Substitutions in a minibinder against a Bdellovibrio KH domain protein

The surface covered by the binder was a largely helical face of a KH domain-containing protein from Bdellovibrio bacteriovorus, with a short stretch of loop alongside. The binder was a 76-residue miniprotein. All structures and effects described here were predicted by computation, and none was measured in an experiment.

Target sequence: MASESVKVIKVVRSSPAAKAESGAAPLADNITEIREKAREFLLSALQMLAPETPGIGVDVVIGEKTTQYVVRCPKEAIGRVIGQKGATIMSLRQVVGAIMGAAGSRAVIEIPYYPADK

Starting binder sequence: SEEEKFFGMTLEEFLEKAKKYKSLSPEELKKQNMSTKERYPYAGAQALIDAGVKDKEKIAKFIKRLQEILEEAENQ

Predicted complex (target, then binder):
């Protein structure tokens, strides 16, 4: 089977939720640097939550005023990333959201979904 | 000789507050009247504690890095 990577495709946003009044502020001049620092920070957190776990990574998908952090995490470690009742991933979203919000960007963290065998 | 500070306190003070605030409800947290700068770092520390991270040096580096990034983002 050929190896395929997820590609960034053109996304047409028509959702009213994407139009936040506070999100109209300009992006910081150093937004590219902040995006990378937030990615490194998120990756560092994931590695602490799931130590010695190969396959953990964070990819960045850049939108106009949105930065999407796509987490790669194997099934056996995803529970530690999510935490009890989702508390851990919720905290990480708040932290990354604060970093990126200070730079004028909405941040989204996408994590893999592993349904039970049912 | 320099004592390292994390959001204006020692690491021990910071972590002690993180543990304290972890037990509070959202309503109780609002009564603490904390700024966003204070509240979100505690959430980050709480995540590490919940995951069982015990290495204080790793925790300190994590919190210091968060502090640095927030300062850079807010100054731009």
């Amino acid at each position: 089977m050929a190896s395929e990577s997820v590609k960034v495709i053109k996304v047409v946003r028509s959702s009213p939720a994407a139009k936040a009044e506070s999100g109209a502020a300009p992006l910081a001049d150093n937004i590219t640097e902040i995006r990378e620092k937030a990615r490194e920070f998120l990756l560092s957190a994931l590695q602490m939550l799931a130590p010695e776990t190969p396959g953990i990574g964070v990819d960045v998908v850049i939108g106009e005023k949105t930065t999407q952090y796509v987490v790669r995490c194997p099934k056996e470690a995803i529970g530690r990333v999510i935490g009890q009742k989702g508390a851990t991933i919720m905290s990480l979203r708040q932290v990354v959201g604060a970093i990126m919000g200070a730079a004028g960007s909405r941040a989204v963290i996408e994590i893999p979904y592993y349904p039970a065998d049912k | 000789s320099e004592e390292e500070k994390f959001f204006g306190m020692t690491l021990e003070e910071f972590l002690e507050k993180a543990k304290k605030y972890k037990s509070l409800s959202p309503e109780e947290l609002k009564k603490q009247n904390m700024s966003t700068k204070e509240r979100y770092p505690y959430a980050g520390a709480q995540a590490l504690i919940d995951a069982g991270v015990k290495d204080k040096e790793k925790i300190a580096k994590f919190i210091k890095r968060l502090q640095e990034i927030l300062e850079e983002a807010e100054n731009q």

Each step was built on the running best and compared with it, beginning with the starting binder.

Step 1. F62L, in binder helix 4, was predicted to improve binding greatly. With Phe62, the binder could not be placed on the target with any confidence, whereas Leu62 settled against target Phe41, Ser44, Ala45 and Met48. A smaller, branched side chain may have suited this mostly nonpolar patch better than a rigid ring, although there was no reliable earlier pose to compare. This design became the running best.

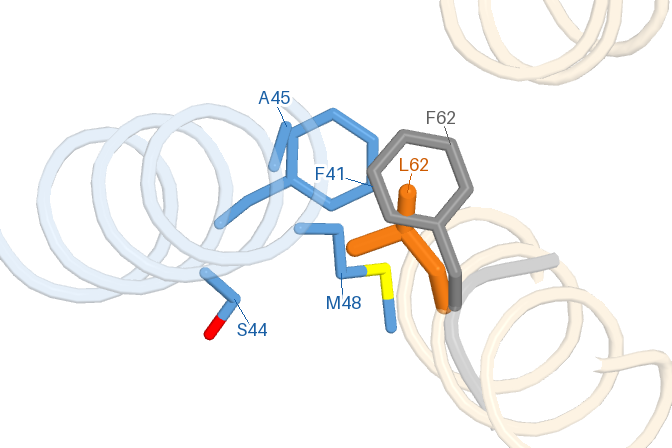
F62L is shown with the old side chain in gray, the new one in orange, and target Phe41, Ser44, Ala45 and Met48 in blue. Dashes in these pictures mark polar contacts in a single prediction; only those that persist from model to model count as bonds in the text.

Step 2. With R65Q in helix 4, predicted affinity fell. Arg65 had rested against target Lys37 despite their like charges, while Gln65 only grazed target Ser44. Binder Leu48 also lost target Met48, although binder Ile69 and Ala73 reached target Ile34 and Ala103, respectively. In this design, the packing lost may have outweighed any relief of charge repulsion. Arg65 was retained.

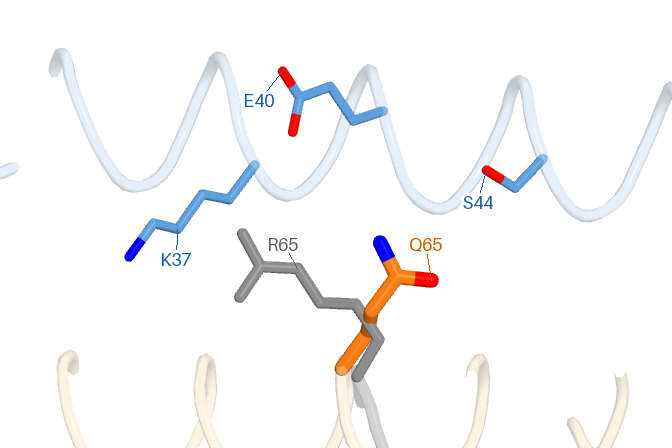
R65Q is shown with target Lys37, Glu40 and Ser44.

Step 3. G44L, in helix 3, was expected to enhance affinity. Gly44 had scarcely reached target Val95, but Leu44 lay against target Phe41, Ser91, Leu92 and Val95. Binder Arg65 and Ile69 also gained contact with Phe41, while binder Ala51 lost target Leu49. Leucine probably filled hydrophobic space that glycine had left empty, and it is also the better helix former. The substitution was carried forward.

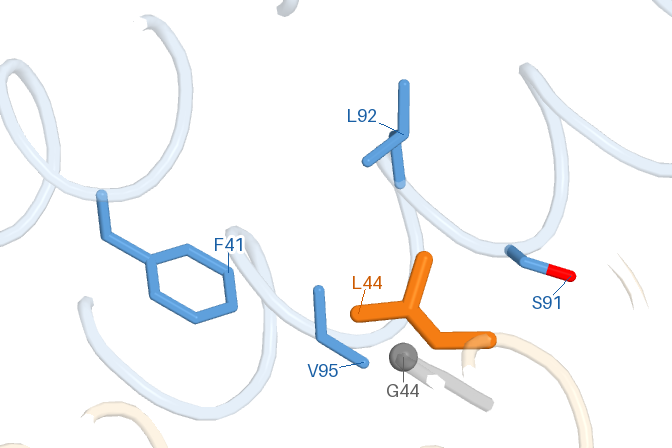
G44L is shown with target Phe41, Ser91, Leu92 and Val95.

Step 4. I69T, in helix 4, left predicted affinity about the same. Ile69 had touched target Lys37, Phe41 and Ile99, and the smaller, more polar threonine kept only Ile99. Binder Leu44 lost target Leu92. Binder Arg65 left Lys37 and Phe41 and formed a hydrogen bond with target Ser44, while binder Glu72 reached target Ile34. These gains and losses may have cancelled, and Ile69 stayed.

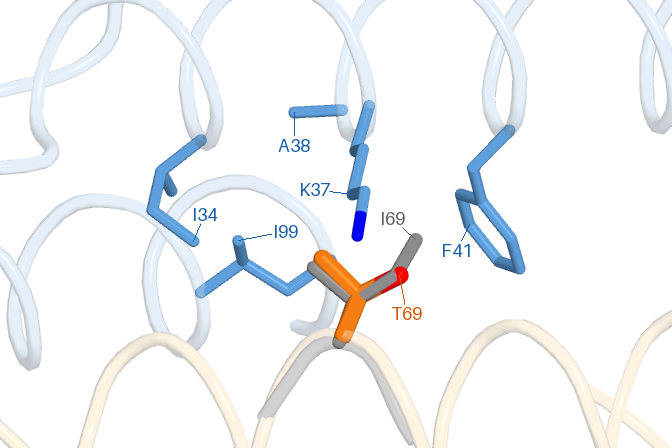
I69T is shown with target Ile34, Lys37, Ala38, Phe41 and Ile99.

Step 5. A43G, in helix 3, made no real difference to predicted binding. Both residues formed a hydrogen bond to target Ser91 through the binder backbone, which needs no side chain. Neighbouring Leu44 lost its contact with target Leu92 at no evident cost. The substitution was not kept.

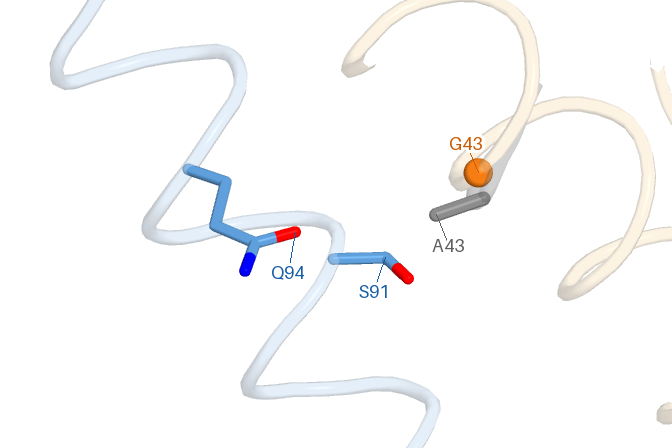
A43G is shown with target Ser91 and Gln94.

Step 6. The design carrying L66Y and E72M, both in helix 4, was predicted to bind more tightly. Tyr66 covered the same target residues as Leu66, namely Phe41, Val95 and Ile99, but with a broader aromatic surface. Glu72 had formed a salt bridge with target Lys37 while sitting close to the like charge of target Glu33. Met72 gave up both the attraction and the repulsion, and lay along Glu33, Ile34 and Lys37. Binder Ile69 gained Ile34, while binder Leu44 and Ile69 lost Phe41 and binder Leu70 lost target Ala98. Either substitution or both could have supplied the benefit, and both entered the running best.

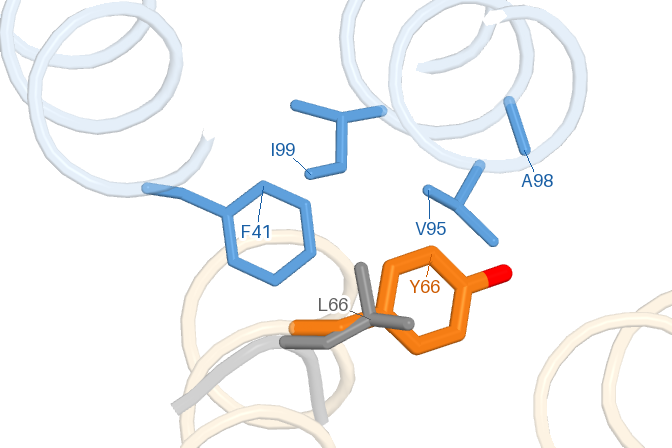
L66Y is shown with target Phe41, Val95, Ala98 and Ile99.

Step 7. After L44Y in helix 3, predicted affinity fell sharply. In the running best, Leu44 now rested on target Ser91 and Val95, and Tyr44 added Phe41 and Leu92 to these. The contacts alone did not explain the loss. The ring may have been too bulky for the space, or its hydroxyl poorly accommodated among nonpolar groups. Leu44 remained.

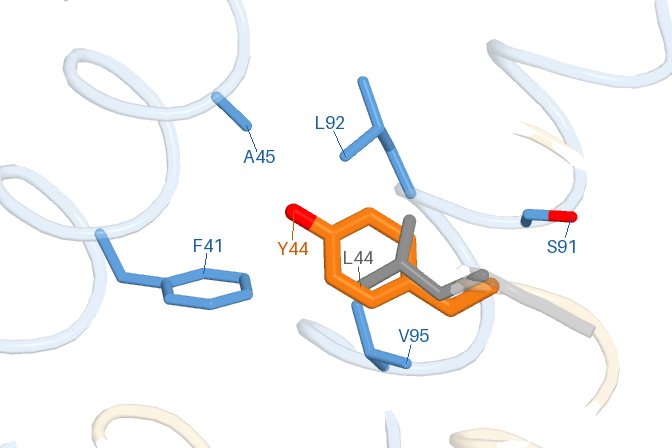
L44Y is shown with target Phe41, Ala45, Ser91, Leu92 and Val95.

Step 8. R65Q and E74Q, both in helix 4, were together expected to leave affinity essentially unchanged. Gln65 kept the contact that Arg65 now made with target Phe41 but lost its hydrogen bond to target Ser44, a residue that binder Leu62 now touched. Position 74 only brushed target Ala102, before and after. R65Q may have cost less than in step 2 because glutamine still packed on the target here, though compensation by E74Q could not be excluded. Neither was kept.

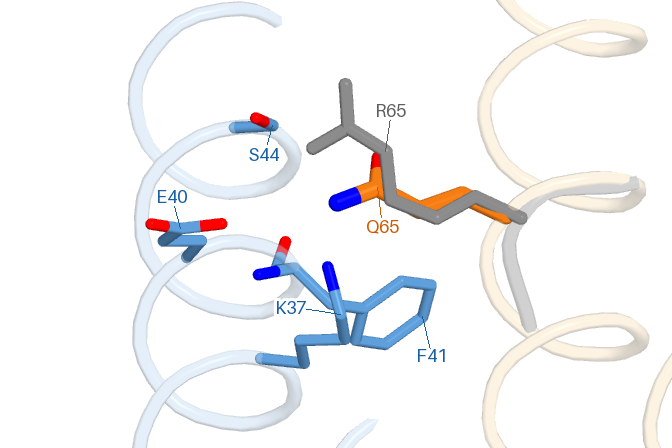
R65Q is shown with target Lys37, Glu40, Phe41 and Ser44.

Step 9. With Y40Q in helix 3, the binder was predicted to bind about as well as before. Tyr40 had lain across target Gln94, Val95 and Ala98. Gln40 lost Ala98, kept the others and added a hydrogen bond to the backbone of Gln94, plausibly an even trade of packing for a polar interaction. Tyr40 was retained.

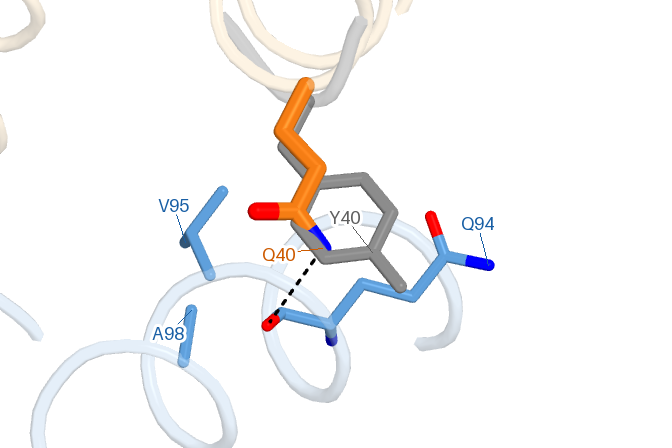
Y40Q is shown with target Gln94, Val95 and Ala98.

Step 10. A47D in helix 3, combined with I69V in helix 4, gave no clear change in predicted affinity. Ala47 had only skimmed target Ala87, Thr88 and Ser91, whereas Asp47 packed against the first two and hydrogen bonded to Ser91. The shorter Val69 kept target Lys37 and Ile99 but no longer reached Ile34, and binder Leu62 picked up target Ser44. The substitutions may have offset each other, or each may have mattered little. The running best stood.

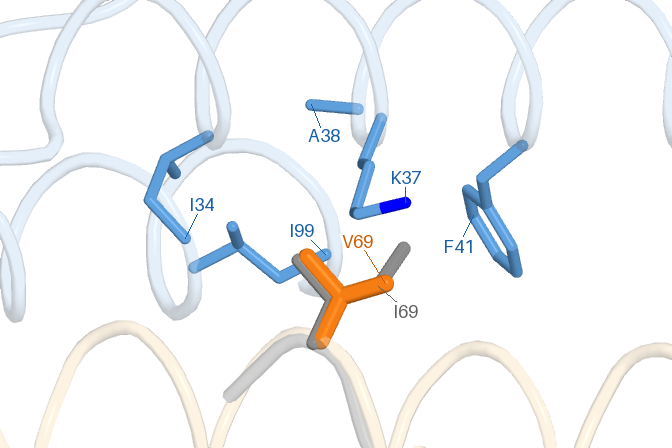
I69V is shown with target Ile34, Lys37, Ala38, Phe41 and Ile99.

Step 11. Q76N, at the binder's C-terminus, was predicted to be neutral for binding. Shortening the amide side chain moved its contact from target Ala28 to Asn30, within the same loop. This meeting of a chain end and a loop probably contributed little either way, and Gln76 stayed.

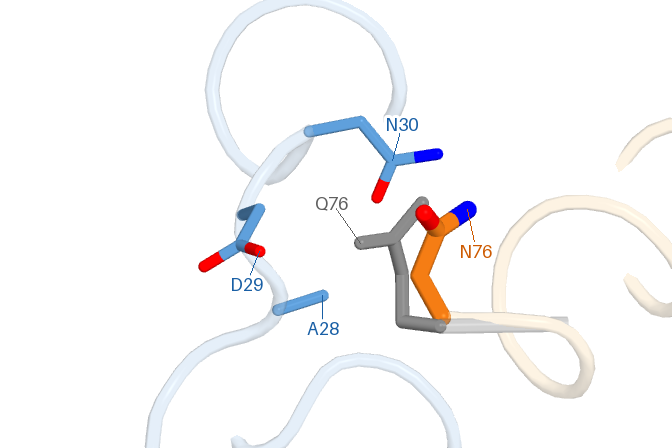
Q76N is shown with target Ala28, Asp29 and Asn30.

Step 12. P41L, in helix 3, was expected to reduce affinity. Binder Pro41 had made no consistent contact with the target, and Leu41 only grazed target Val95. Binder Leu44 and Leu48 even gained target Phe41 and Met48, respectively, so the contacts offered no explanation. Proline may have helped to set the local backbone shape, and it was retained.

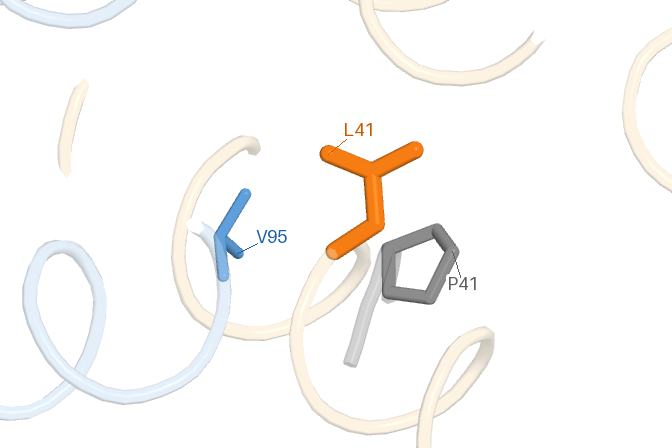
P41L is shown with target Val95.

Step 13. L44E in helix 3, together with M72L in helix 4, was predicted to impair binding severely. Leu44 had contacted target Ser91 and Val95, and Met72 had contacted target Glu33, Ile34 and Lys37, but the variant had no reliable bound pose. Placing a carboxylate in the largely nonpolar site of Leu44 was a plausible cause, although the effect of M72L could not be separated. Both were discarded.

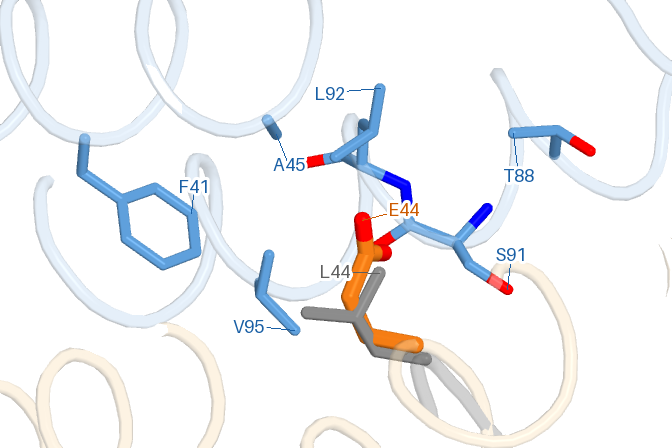
L44E is shown with target Phe41, Ala45, Thr88, Ser91, Leu92 and Val95, with the variant laid onto the earlier design's pose.

Step 14. Predicted affinity held steady with L48Q in helix 3 and K58D in helix 4. Binder Gln48 lay against target Leu49 as leucine had, and binder Asp58 touched target Met48 as lysine had. Tolerance of a new amide and a reversed charge suggested that these positions were partly exposed to solvent. Neither substitution was carried forward.

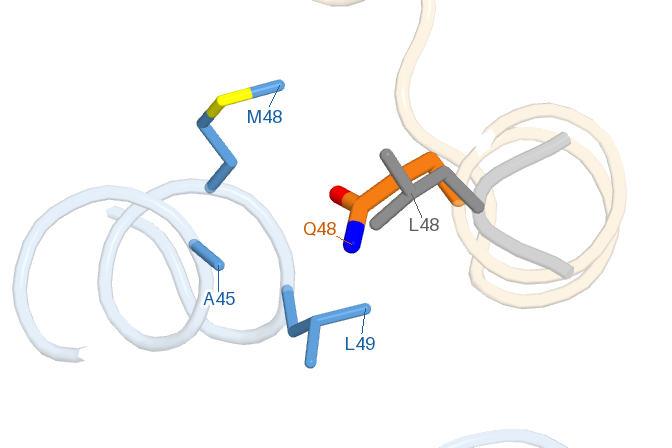
L48Q is shown with target Ala45, Met48 and Leu49.

Step 15. The I69W variant, altered in helix 4, was predicted to bind much more weakly. Trp69 kept target Lys37 and Ile99, gained Ala38 and Phe41, and lost Ile34. Further along, binder Met72 lost target Glu33, and binder Ala73 lost target Ile34 and Ala103. Binder Leu44 gained Phe41 and binder Gln76 hydrogen bonded to target Asn30, evidently without making up the difference. Since smaller residues had been tolerated at position 69, the large indole may have wedged the end of the helix away from the target. Ile69 remained.

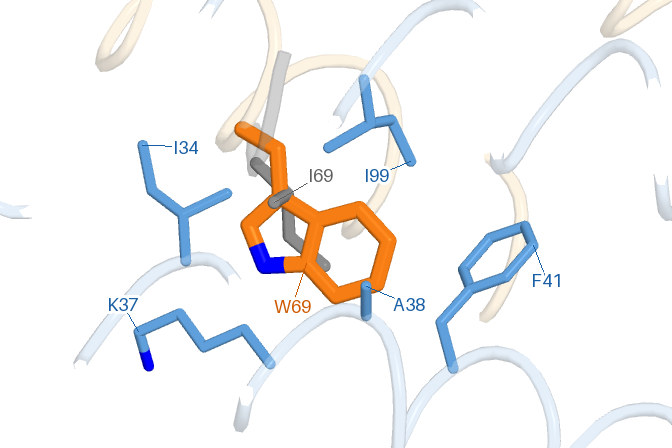
I69W is shown with target Ile34, Lys37, Ala38, Phe41 and Ile99.

Step 16. With L44Q in helix 3 and I69V in helix 4, the design was predicted to bind worse. Gln44 kept target Val95 but lost Ser91, and Val69 again lost target Ile34 while keeping Lys37 and Ile99. The tolerance of Val69 in step 10 pointed toward the polar glutamine as the cause, though neither substitution was tried alone. The pair was not adopted.

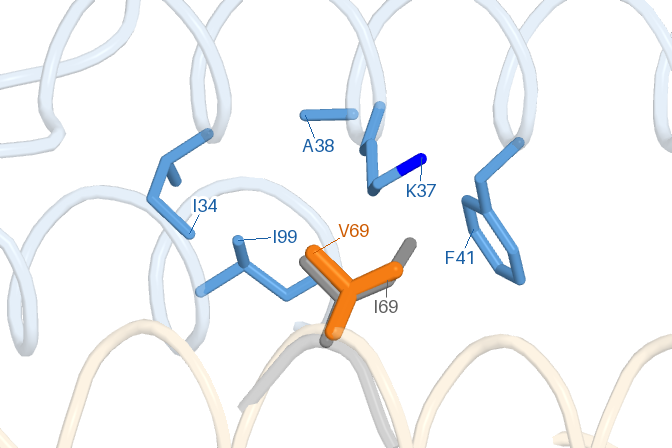
I69V is shown with target Ile34, Lys37, Ala38, Phe41 and Ile99.

The best design overall came from step 6 and carried G44L, F62L, L66Y and E72M. It had a confidently modelled interface and was predicted to bind far better than the starting binder.

Final binder sequence: SEEEKFFGMTLEEFLEKAKKYKSLSPEELKKQNMSTKERYPYALAQALIDAGVKDKEKIAKLIKRYQEILEMAENQ

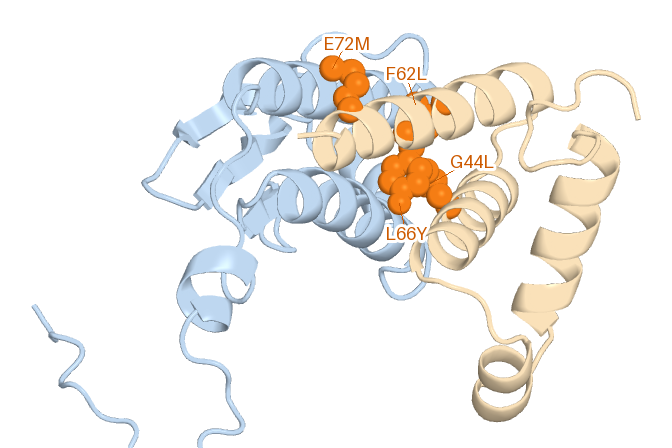
The whole final complex is shown with the target in pale blue, the binder in pale orange, and side chains that differ from the start as orange spheres.

On this target, the predictions favored well-sized hydrophobic side chains from binder helices 3 and 4, gathered around target Phe41, Met48, Val95 and Ile99. The clearest preferences were leucine at binder position 62, against Phe41, Ala45 and Met48, and leucine at position 44, against Ser91 and Val95. Tyr66 and Met72 were favored as a pair, with Met72, Ile69 and Ala73 extending the interface to target Ile34. Position 69 suited a modest side chain, and Pro41 and Arg65 were best left in place, the latter less certainly. Binder positions 40, 43, 47, 48, 58, 74 and 76 accepted the alternatives tried, some only in pairs, without predicted gain. The predictions argued against Phe62, Tyr44 and Trp69, against leaving position 44 as glycine, and probably against a polar or charged residue there. Added contacts did not compensate for a side chain that appeared too large for its site.